Designing a nanobody against an antibiotic biosynthesis monooxygenase

The target, an antibiotic biosynthesis monooxygenase from Micromonosporaceae: MAFIQIIEYQTDQPDAVQALADQMRSESEASGTAPRFTTLVRGKDRDKANSYVTIVEFPTYADAEASNDDPQVQAFAAAMQNLATAPPRFLNLDVIDRYPA

The starting nanobody: QVQLVESGGGLVQAGGSLRLSCAASGLTVSRYTIGWFRQAPGKEREFVAAINSRGWTNYADSVKGRFTISRDNSKNTQYLQMNSLKPEDTAVYYCAADRDPNLLESDEYRYWGQGTQVTVSS

Folding the sequences together gives this model.
């Protein structure tokens, strides 16, 4: 069963967050290491200042759990700790329907 | 069964350091939110620090800069490093665990340890 995590966070340094995301992607490509997630989307909330959402999908919940043990994921979380203005909010979803299939 | 066992408490002089351990069985610490709480005699239990499965941390204002929460996945153990200890840090310290990554500021944890005494003398 596919699994989605939604991460709601706030930052006044969005360019630094983008640079951090770009660095992680670059390092993954250089090493040839495939990410555990199948999709990752980052959005800016149109209605709330300084508010952003990451939506990440994994093939299974177990893949999401394993990603928490990856050193690069832990490093990203640590760096984000310095850029977010408050603790993020998490939604953990089992995918029950998808369109298009 | 889930069990959390605190250790590392003791008597220490003001300005000293202690490292508390929370050894877990029946769960993997890296996949849980781990919180530390303390209760002094005659006082309500209060939040100290937490780390969630994504590595996000939170600290009570009274301990920021002095306490550090961490984990050792190879030993399935969470640690609370307590530096620059003060007499007001004297309390029984509890670790707690829950699957919910949003409990960084809440005491709604499902699993609790038995506590370890920390006494800071002046």

The site spans a helical stretch of the target, from Tyr61 to Gln81, the loop that follows, and strand residues including Gln5 and Phe90. Numbering is sequential along each chain rather than by an antibody scheme. All structures are computed, and each outcome is inferred from a prediction of the interface, not measured. Substitutions are always in the binder, and each design is compared with the template, the best sequence so far.

What do Ser30→Asn, Arg31→Leu, Arg99→Pro and Pro101→Val do together? Ser30 hydrogen-bonds to target Asp69, the arginines form salt bridges to target Glu65, and Pro101 rests on target Phe90. The modelled interaction gets far weaker, and no reliable pose emerges. Losing two positive charges beside an acidic patch is a plausible cause.

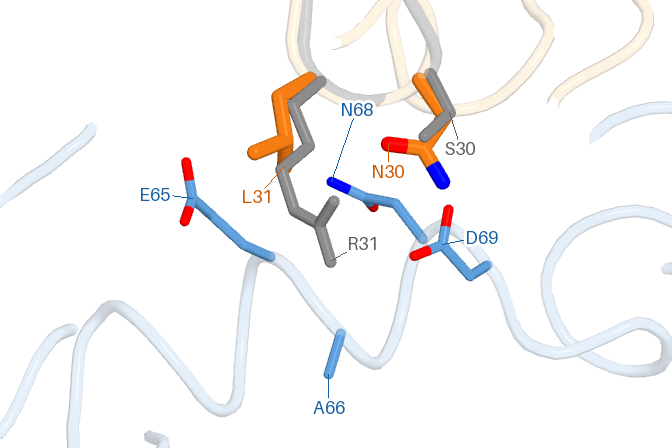
Arg31→Leu and Ser30→Asn laid onto the earlier pose near target Glu65 and Asp69, with old side chains gray, new ones orange and target residues blue. The close-ups each come from a single predicted structure, whose polar contacts are dashed; the text follows the consensus of the predictions, so the two can differ.

How do Arg99→Lys, Pro101→Leu and Asn102→Asp fare? Arg99 bonds to target Tyr61 and Glu65, while the other two touch target Phe90, Asn102 also hydrogen-bonding to its backbone. The design is predicted to bind worse. Its placement is uncertain, so all that can be said is that keeping the charge at 99 does not preserve this combination's predicted binding.

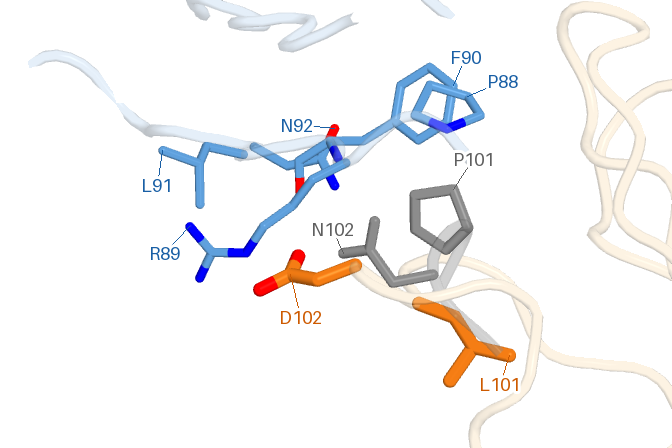
Asn102→Asp and Pro101→Leu beside target Arg89, Phe90 and Leu91.

What follows from Asn52→Tyr and Arg110→Glu? Asn52 only grazes target Phe90, and Arg110 has no stable contact. The modelled interaction gets stronger, making this the template. Tyr52 lies against target Pro88 and Phe90, and binder Trp56 reaches target Ile7. Added ring packing probably helps, though an indirect effect of Glu110, which makes no lasting contact, cannot be excluded.

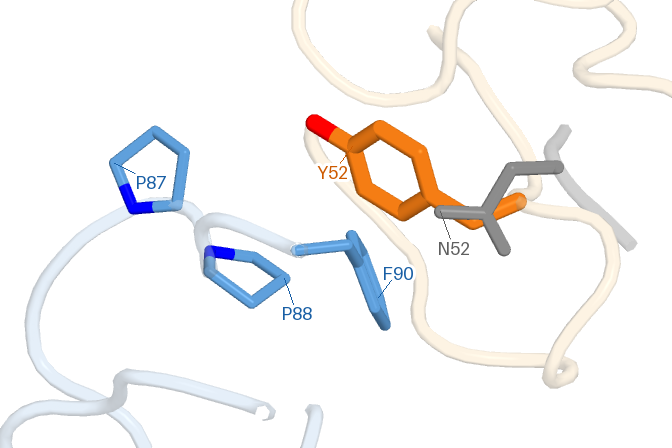
Asn52→Tyr with target Pro87, Pro88 and Phe90.

What about Tyr52→Trp with Asn102→Arg? Tyr52 covers target Pro88 and Phe90, and Asn102 bonds to the backbone of that phenylalanine. Predicted binding is worse. Trp52 keeps the packing, but Arg102 merely brushes the strand, so the lost hydrogen bond may matter.

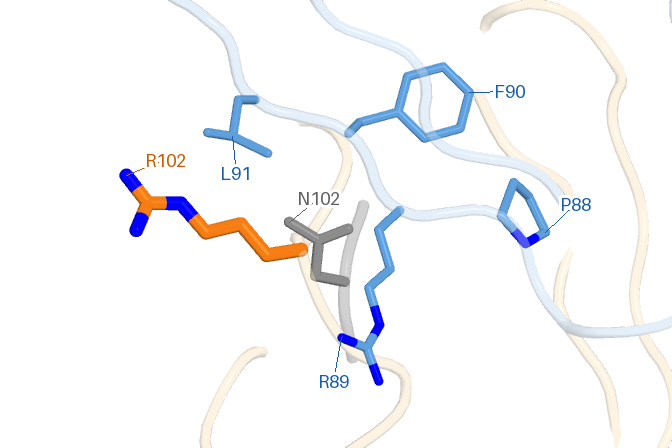
Asn102→Arg near target Pro88, Arg89, Phe90 and Leu91.

How does the template respond to Arg31→Tyr, Arg99→Tyr and Pro101→Ile? The arginines pair with target Asp69 and Glu65, respectively, and Pro101 touches target Phe90. This design is predicted to bind much worse and has no dependable pose. Tyrosine cannot form salt bridges, which again points to charge.

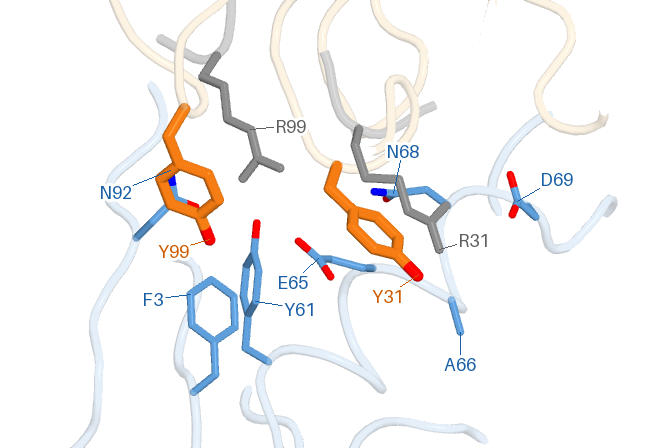
Arg31→Tyr and Arg99→Tyr near target Tyr61, Glu65 and Asp69.

What happens with Gly55→Ile, Thr57→Leu and Leu104→Ile? Gly55 skims target Ala77 and Ala78, Thr57 hydrogen-bonds to target Gln81, and Leu104 grazes target Pro87 and Pro88. The modelled interaction weakens. Ile55 meets target Asn68 and Ala77, but the pose shifts and binder Ser30 loses its hydrogen bonds. A side chain in place of glycine may crowd the helix.

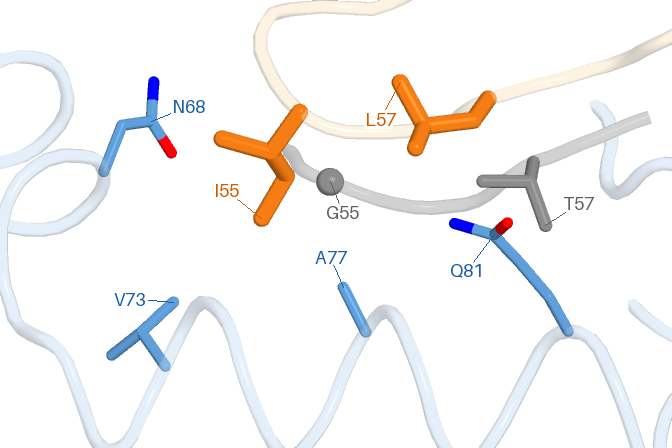
Gly55→Ile and Thr57→Leu with target Asn68, Ala77 and Gln81.

What is the effect of Ser53→Thr and Trp56→Asn? Ser53 lightly touches target Asn68, while Trp56 nestles among target Ile7, Tyr9, Ala77, Met80, Pro88 and Phe90. Predicted binding falls sharply. The nanobody adopts a different pose, with neither new residue in steady contact. Small, polar asparagine probably cannot fill this hydrophobic pocket.

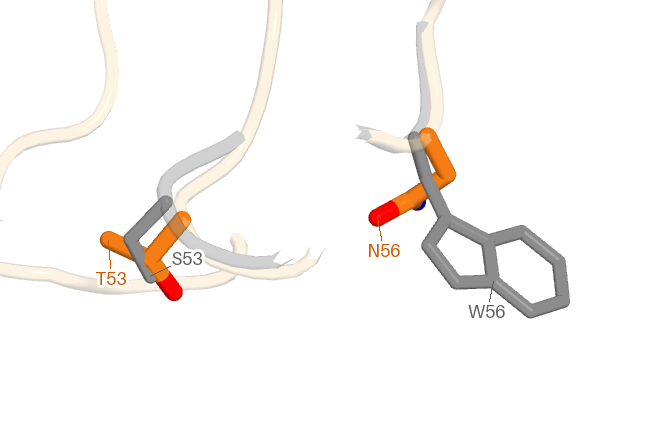
Trp56→Asn and Ser53→Thr, with the old binder laid onto the new pose and no target residue close enough to draw.

Where do Ser30→Lys and Tyr52→Gly lead? Ser30 hydrogen-bonds to target Asn68 and Asp69, and Tyr52 sits on target Pro88 and Phe90. The modelled interaction becomes far weaker, without a trustworthy pose. Glycine offers no side chain for packing and lysine may be too long for serine's place, but their effects cannot be separated.

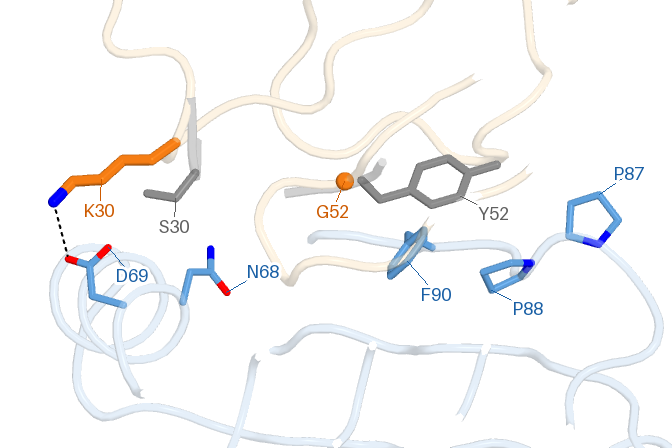
Ser30→Lys and Tyr52→Gly near target Asn68, Asp69, Pro88 and Phe90.

What comes of Thr57→Met, Asn58→Trp and Leu104→Ile? Thr57 bonds to target Gln81, Asn58 touches target Pro87, and Leu104 hardly reaches the same loop. The design is predicted to bind better and becomes the template. Met57 lies along target Ala78 and Gln81, Trp58 spreads over target Thr85, Ala86 and Pro87, and Ile104 makes no stable contact. Broader nonpolar coverage likely explains the gain.

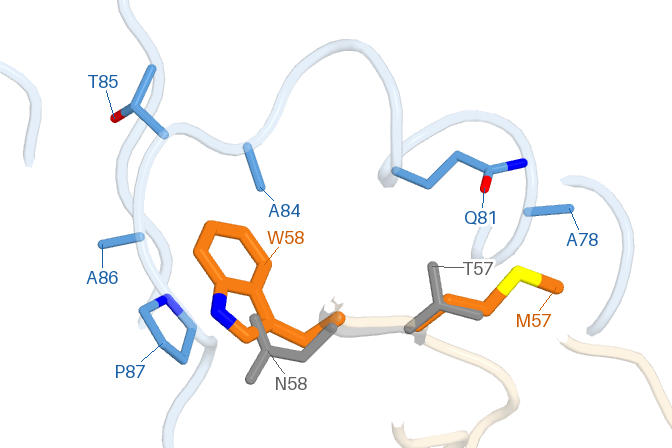
Asn58→Trp and Thr57→Met with target Ala78, Gln81, Thr85, Ala86 and Pro87.

How do Tyr52→Ile and Asn102→Glu compare? Tyr52 still covers target Pro88 and Phe90, while Asn102 touches target Arg89 and bonds to the neighboring backbone. The modelled interaction is much weaker. Ile52 retains both partners, but Glu102 loses contact and binder Ser30 loses its hydrogen bonds. Those lost polar links may be responsible.

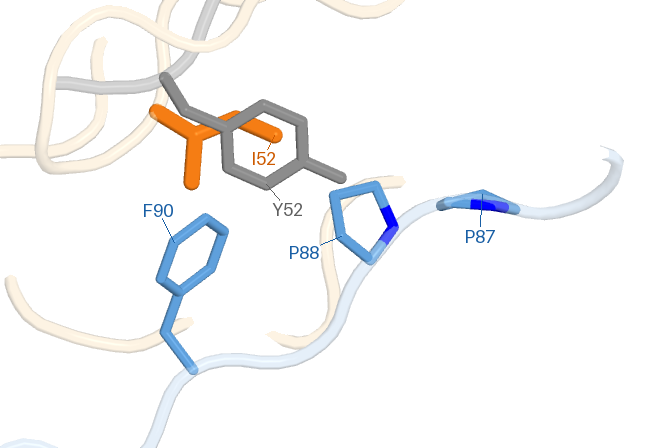
Tyr52→Ile beside target Pro87, Pro88 and Phe90.

What do Tyr52→Phe, Gly55→Arg, Pro101→Ile and Asn102→Leu produce? Gly55 skims the target helix, and the other three all contact target Phe90. The design is predicted to bind far worse. With no reliable pose, crowding at 55 and the loss of a polar side chain at 102 are only guesses at the cause.

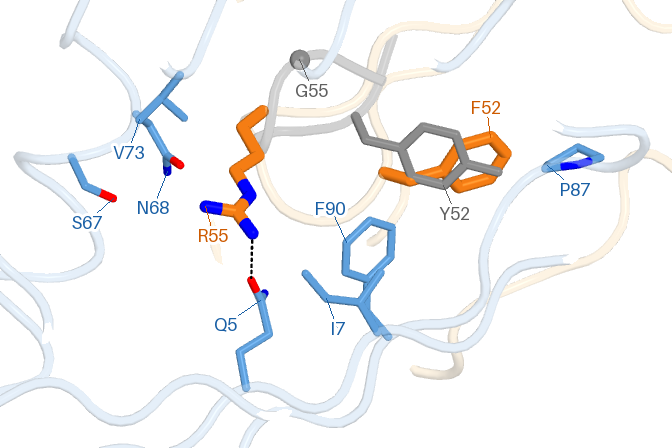
Gly55→Arg and Tyr52→Phe near target Asn68, Val73, Pro87 and Phe90.

What results from Ser30→Tyr, Arg31→Asp, Trp56→Ser and Met57→Gln? The first two residues hold target Asn68, Asp69 and Glu65, Trp56 fills the pocket, and Met57 lies on the helix. The modelled interaction weakens greatly. The pose shifts, Tyr30 and Asp31 disengage, and Ser56 touches only target Phe90. An emptied pocket and repulsion between acids could both contribute.

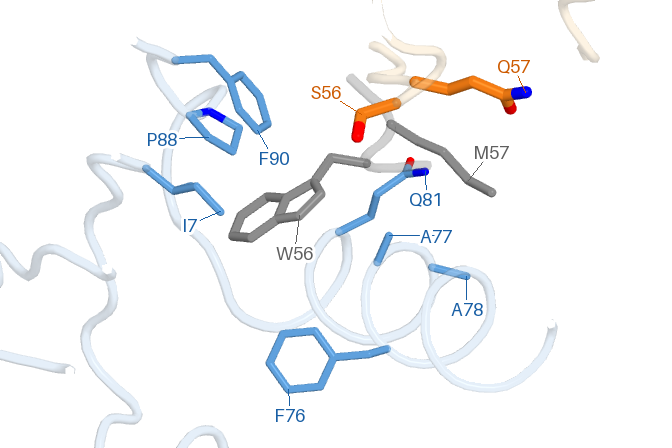
Trp56→Ser and Met57→Gln with target Ile7, Ala77, Gln81, Pro88 and Phe90.

And Tyr52→Ile, Trp56→His and Tyr59→Gln? Tyr52 and Trp56 share target Pro88 and Phe90, while Tyr59 grazes target Gln81. Predicted binding is far worse, and no convincing pose appears. Histidine is aromatic, but perhaps too small and polar to stand in for tryptophan.

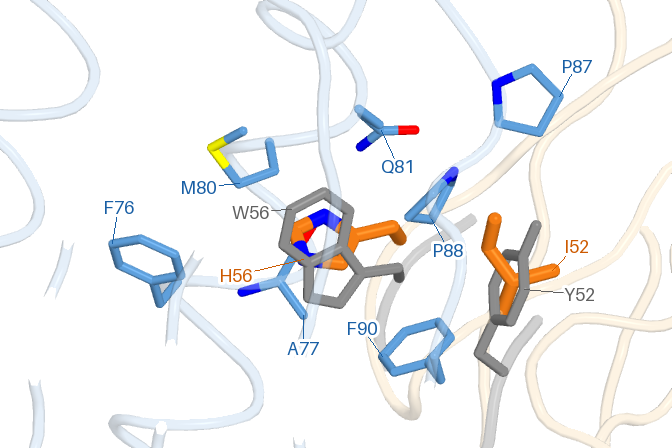
Trp56→His and Tyr52→Ile laid onto the earlier pose near target Met80, Pro88 and Phe90.

How does the interface take Tyr52→Asn, Arg54→Gln, Tyr59→Phe and Pro101→Ser? Tyr52, Arg54 and Pro101 all touch target Phe90, Arg54 also contacts target Ser67 and Val73, and Tyr59 brushes target Gln81. The modelled interaction gets stronger, and this design is the new template. Gln54 hydrogen-bonds to target Gln5 and Gln74, binder Ser53 bonds to target Asn68 and Gln74, and Phe59 settles on target Gln81. This network seems to outweigh the lost packing at 52 and 101 and the lost bonds of binder Ser30, though no single substitution can be credited.

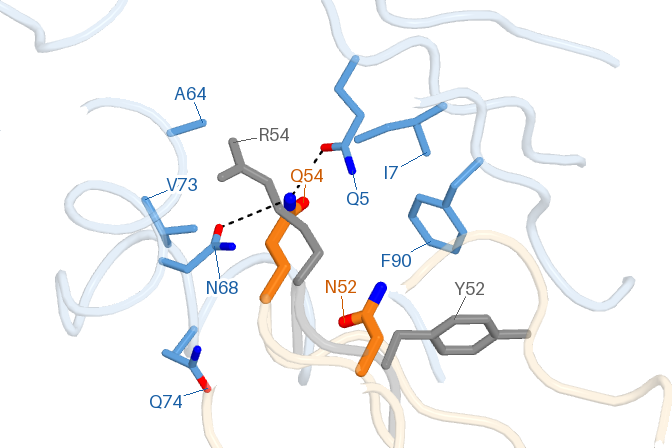
Arg54→Gln and Tyr52→Asn with target Gln5, Asn68, Gln74 and Phe90.

What do Ser53→Lys and Gly55→Glu change? Ser53 bonds to target Asn68 and Gln74, and Gly55 lies close to the helix. The design is predicted to bind worse. Lys53 reaches target Tyr61 and forms a salt bridge with target Glu65, while Glu55 presses on target Gln74. However, both 53 and 54 lose their bonds to that glutamine, apparently a poor trade.

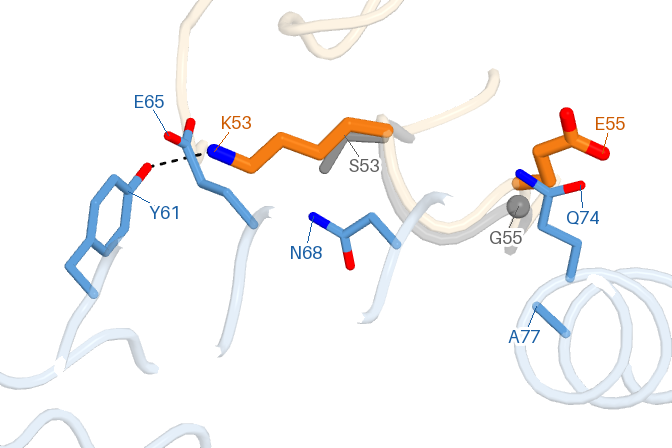
Ser53→Lys and Gly55→Glu with target Tyr61, Glu65, Asn68 and Gln74.

What happens with Arg31→Tyr, Gln54→Leu, Trp56→Met and Phe59→Ser? Arg31 pairs with target Asp69, Gln54 bonds to target Gln5 and Gln74, Trp56 occupies the pocket, and Phe59 touches target Gln81. The modelled interaction gets much weaker. Tyr31 and Leu54 pack without polar bonds, Ser59 loses contact, and Met56 misses target Ile7, Tyr9 and Phe90. Hydrophobicity alone seems insufficient without tryptophan's breadth.

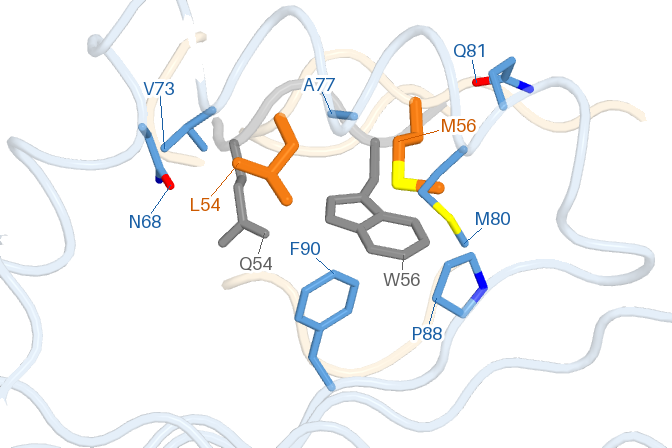
Trp56→Met and Gln54→Leu with target Asn68, Ala77, Met80, Pro88 and Phe90.

How do Ser53→Thr, Gln54→Phe, Ser101→Met and Ile104→Trp turn out? Ser53 and Gln54 form the polar network, Ser101 has no steady partner, and Ile104 now touches target Pro87. Predicted binding is worse. Phe54 and Met101 pack against target Phe90, and Trp104 covers target Pro87 and Pro88, but the bonds to target Gln5 and Gln74 vanish. The extra packing apparently fails to repay them.

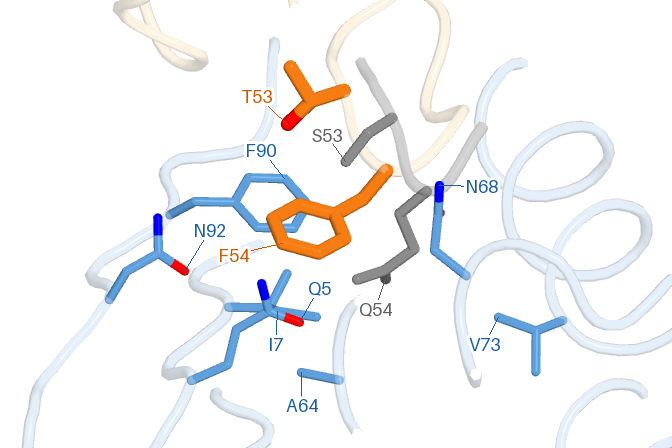
Gln54→Phe and Ser53→Thr with target Gln5, Asn68 and Phe90.

What do Phe59→Leu and Ile104→Pro do? Phe59 rests on target Gln81, and Ile104 on target Pro87. The modelled interaction is about the same, so the template stays. Leu59 keeps its contact, Pro104 has none that lasts, and binder Ser101 picks up target Phe90 and Asn92. Small gains and losses may cancel.

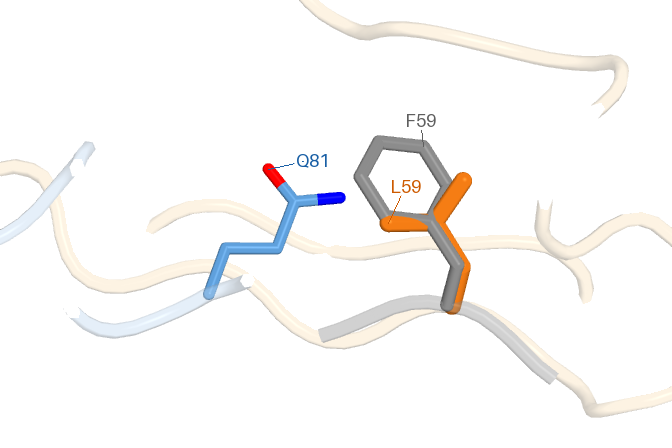
Phe59→Leu beside target Gln81.

The best design carries Arg54→Gln, Thr57→Met, Asn58→Trp, Tyr59→Phe, Pro101→Ser, Leu104→Ile and Arg110→Glu, with position 52 back at asparagine. It is predicted to bind far better than the start, with a confidently modelled interface.

Its sequence: QVQLVESGGGLVQAGGSLRLSCAASGLTVSRYTIGWFRQAPGKEREFVAAINSQGWMWFADSVKGRFTISRDNSKNTQYLQMNSLKPEDTAVYYCAADRDSNLIESDEYEYWGQGTQVTVSS

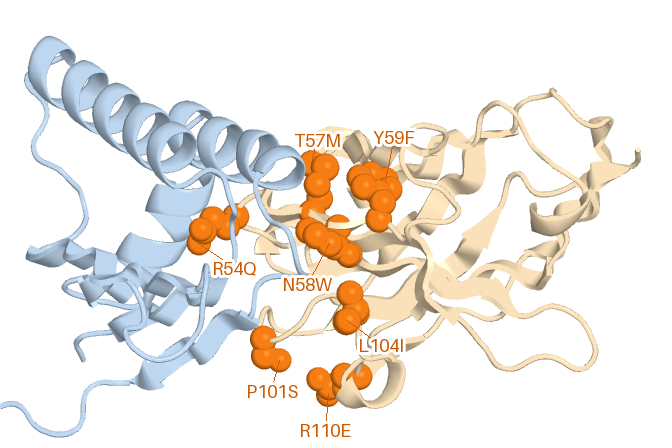
The final complex, with the target pale blue, the binder pale orange and side chains that differ from the start as orange spheres.

The predictions favor a binder centered on CDR2. Trp56 fills the target's hydrophobic pocket, Trp58 covers the target loop from Ala84 to Pro87, and nonpolar residues at 57 and 59 lie against target Gln81. Small, polar Ser53 and neutral Gln54 hydrogen-bond to target Asn68, Gln5 and Gln74, with framework Arg71 also reaching target Gln74. Binder Arg31 supplies positive charge beside target Glu65 and Asp69, while binder Leu103 and Ile104 touch target Pro88 and Pro87.

The predictions argue against shrinking binder Trp56, adding bulk at 53 or 55, or exchanging the polar bonds at 54 for hydrophobic packing. They also favor keeping binder Arg31, Arg99 and Asn102, although the last two are not among the final design's main contacts. Since every design combines substitutions, these preferences are inferred from recurring patterns rather than from single changes.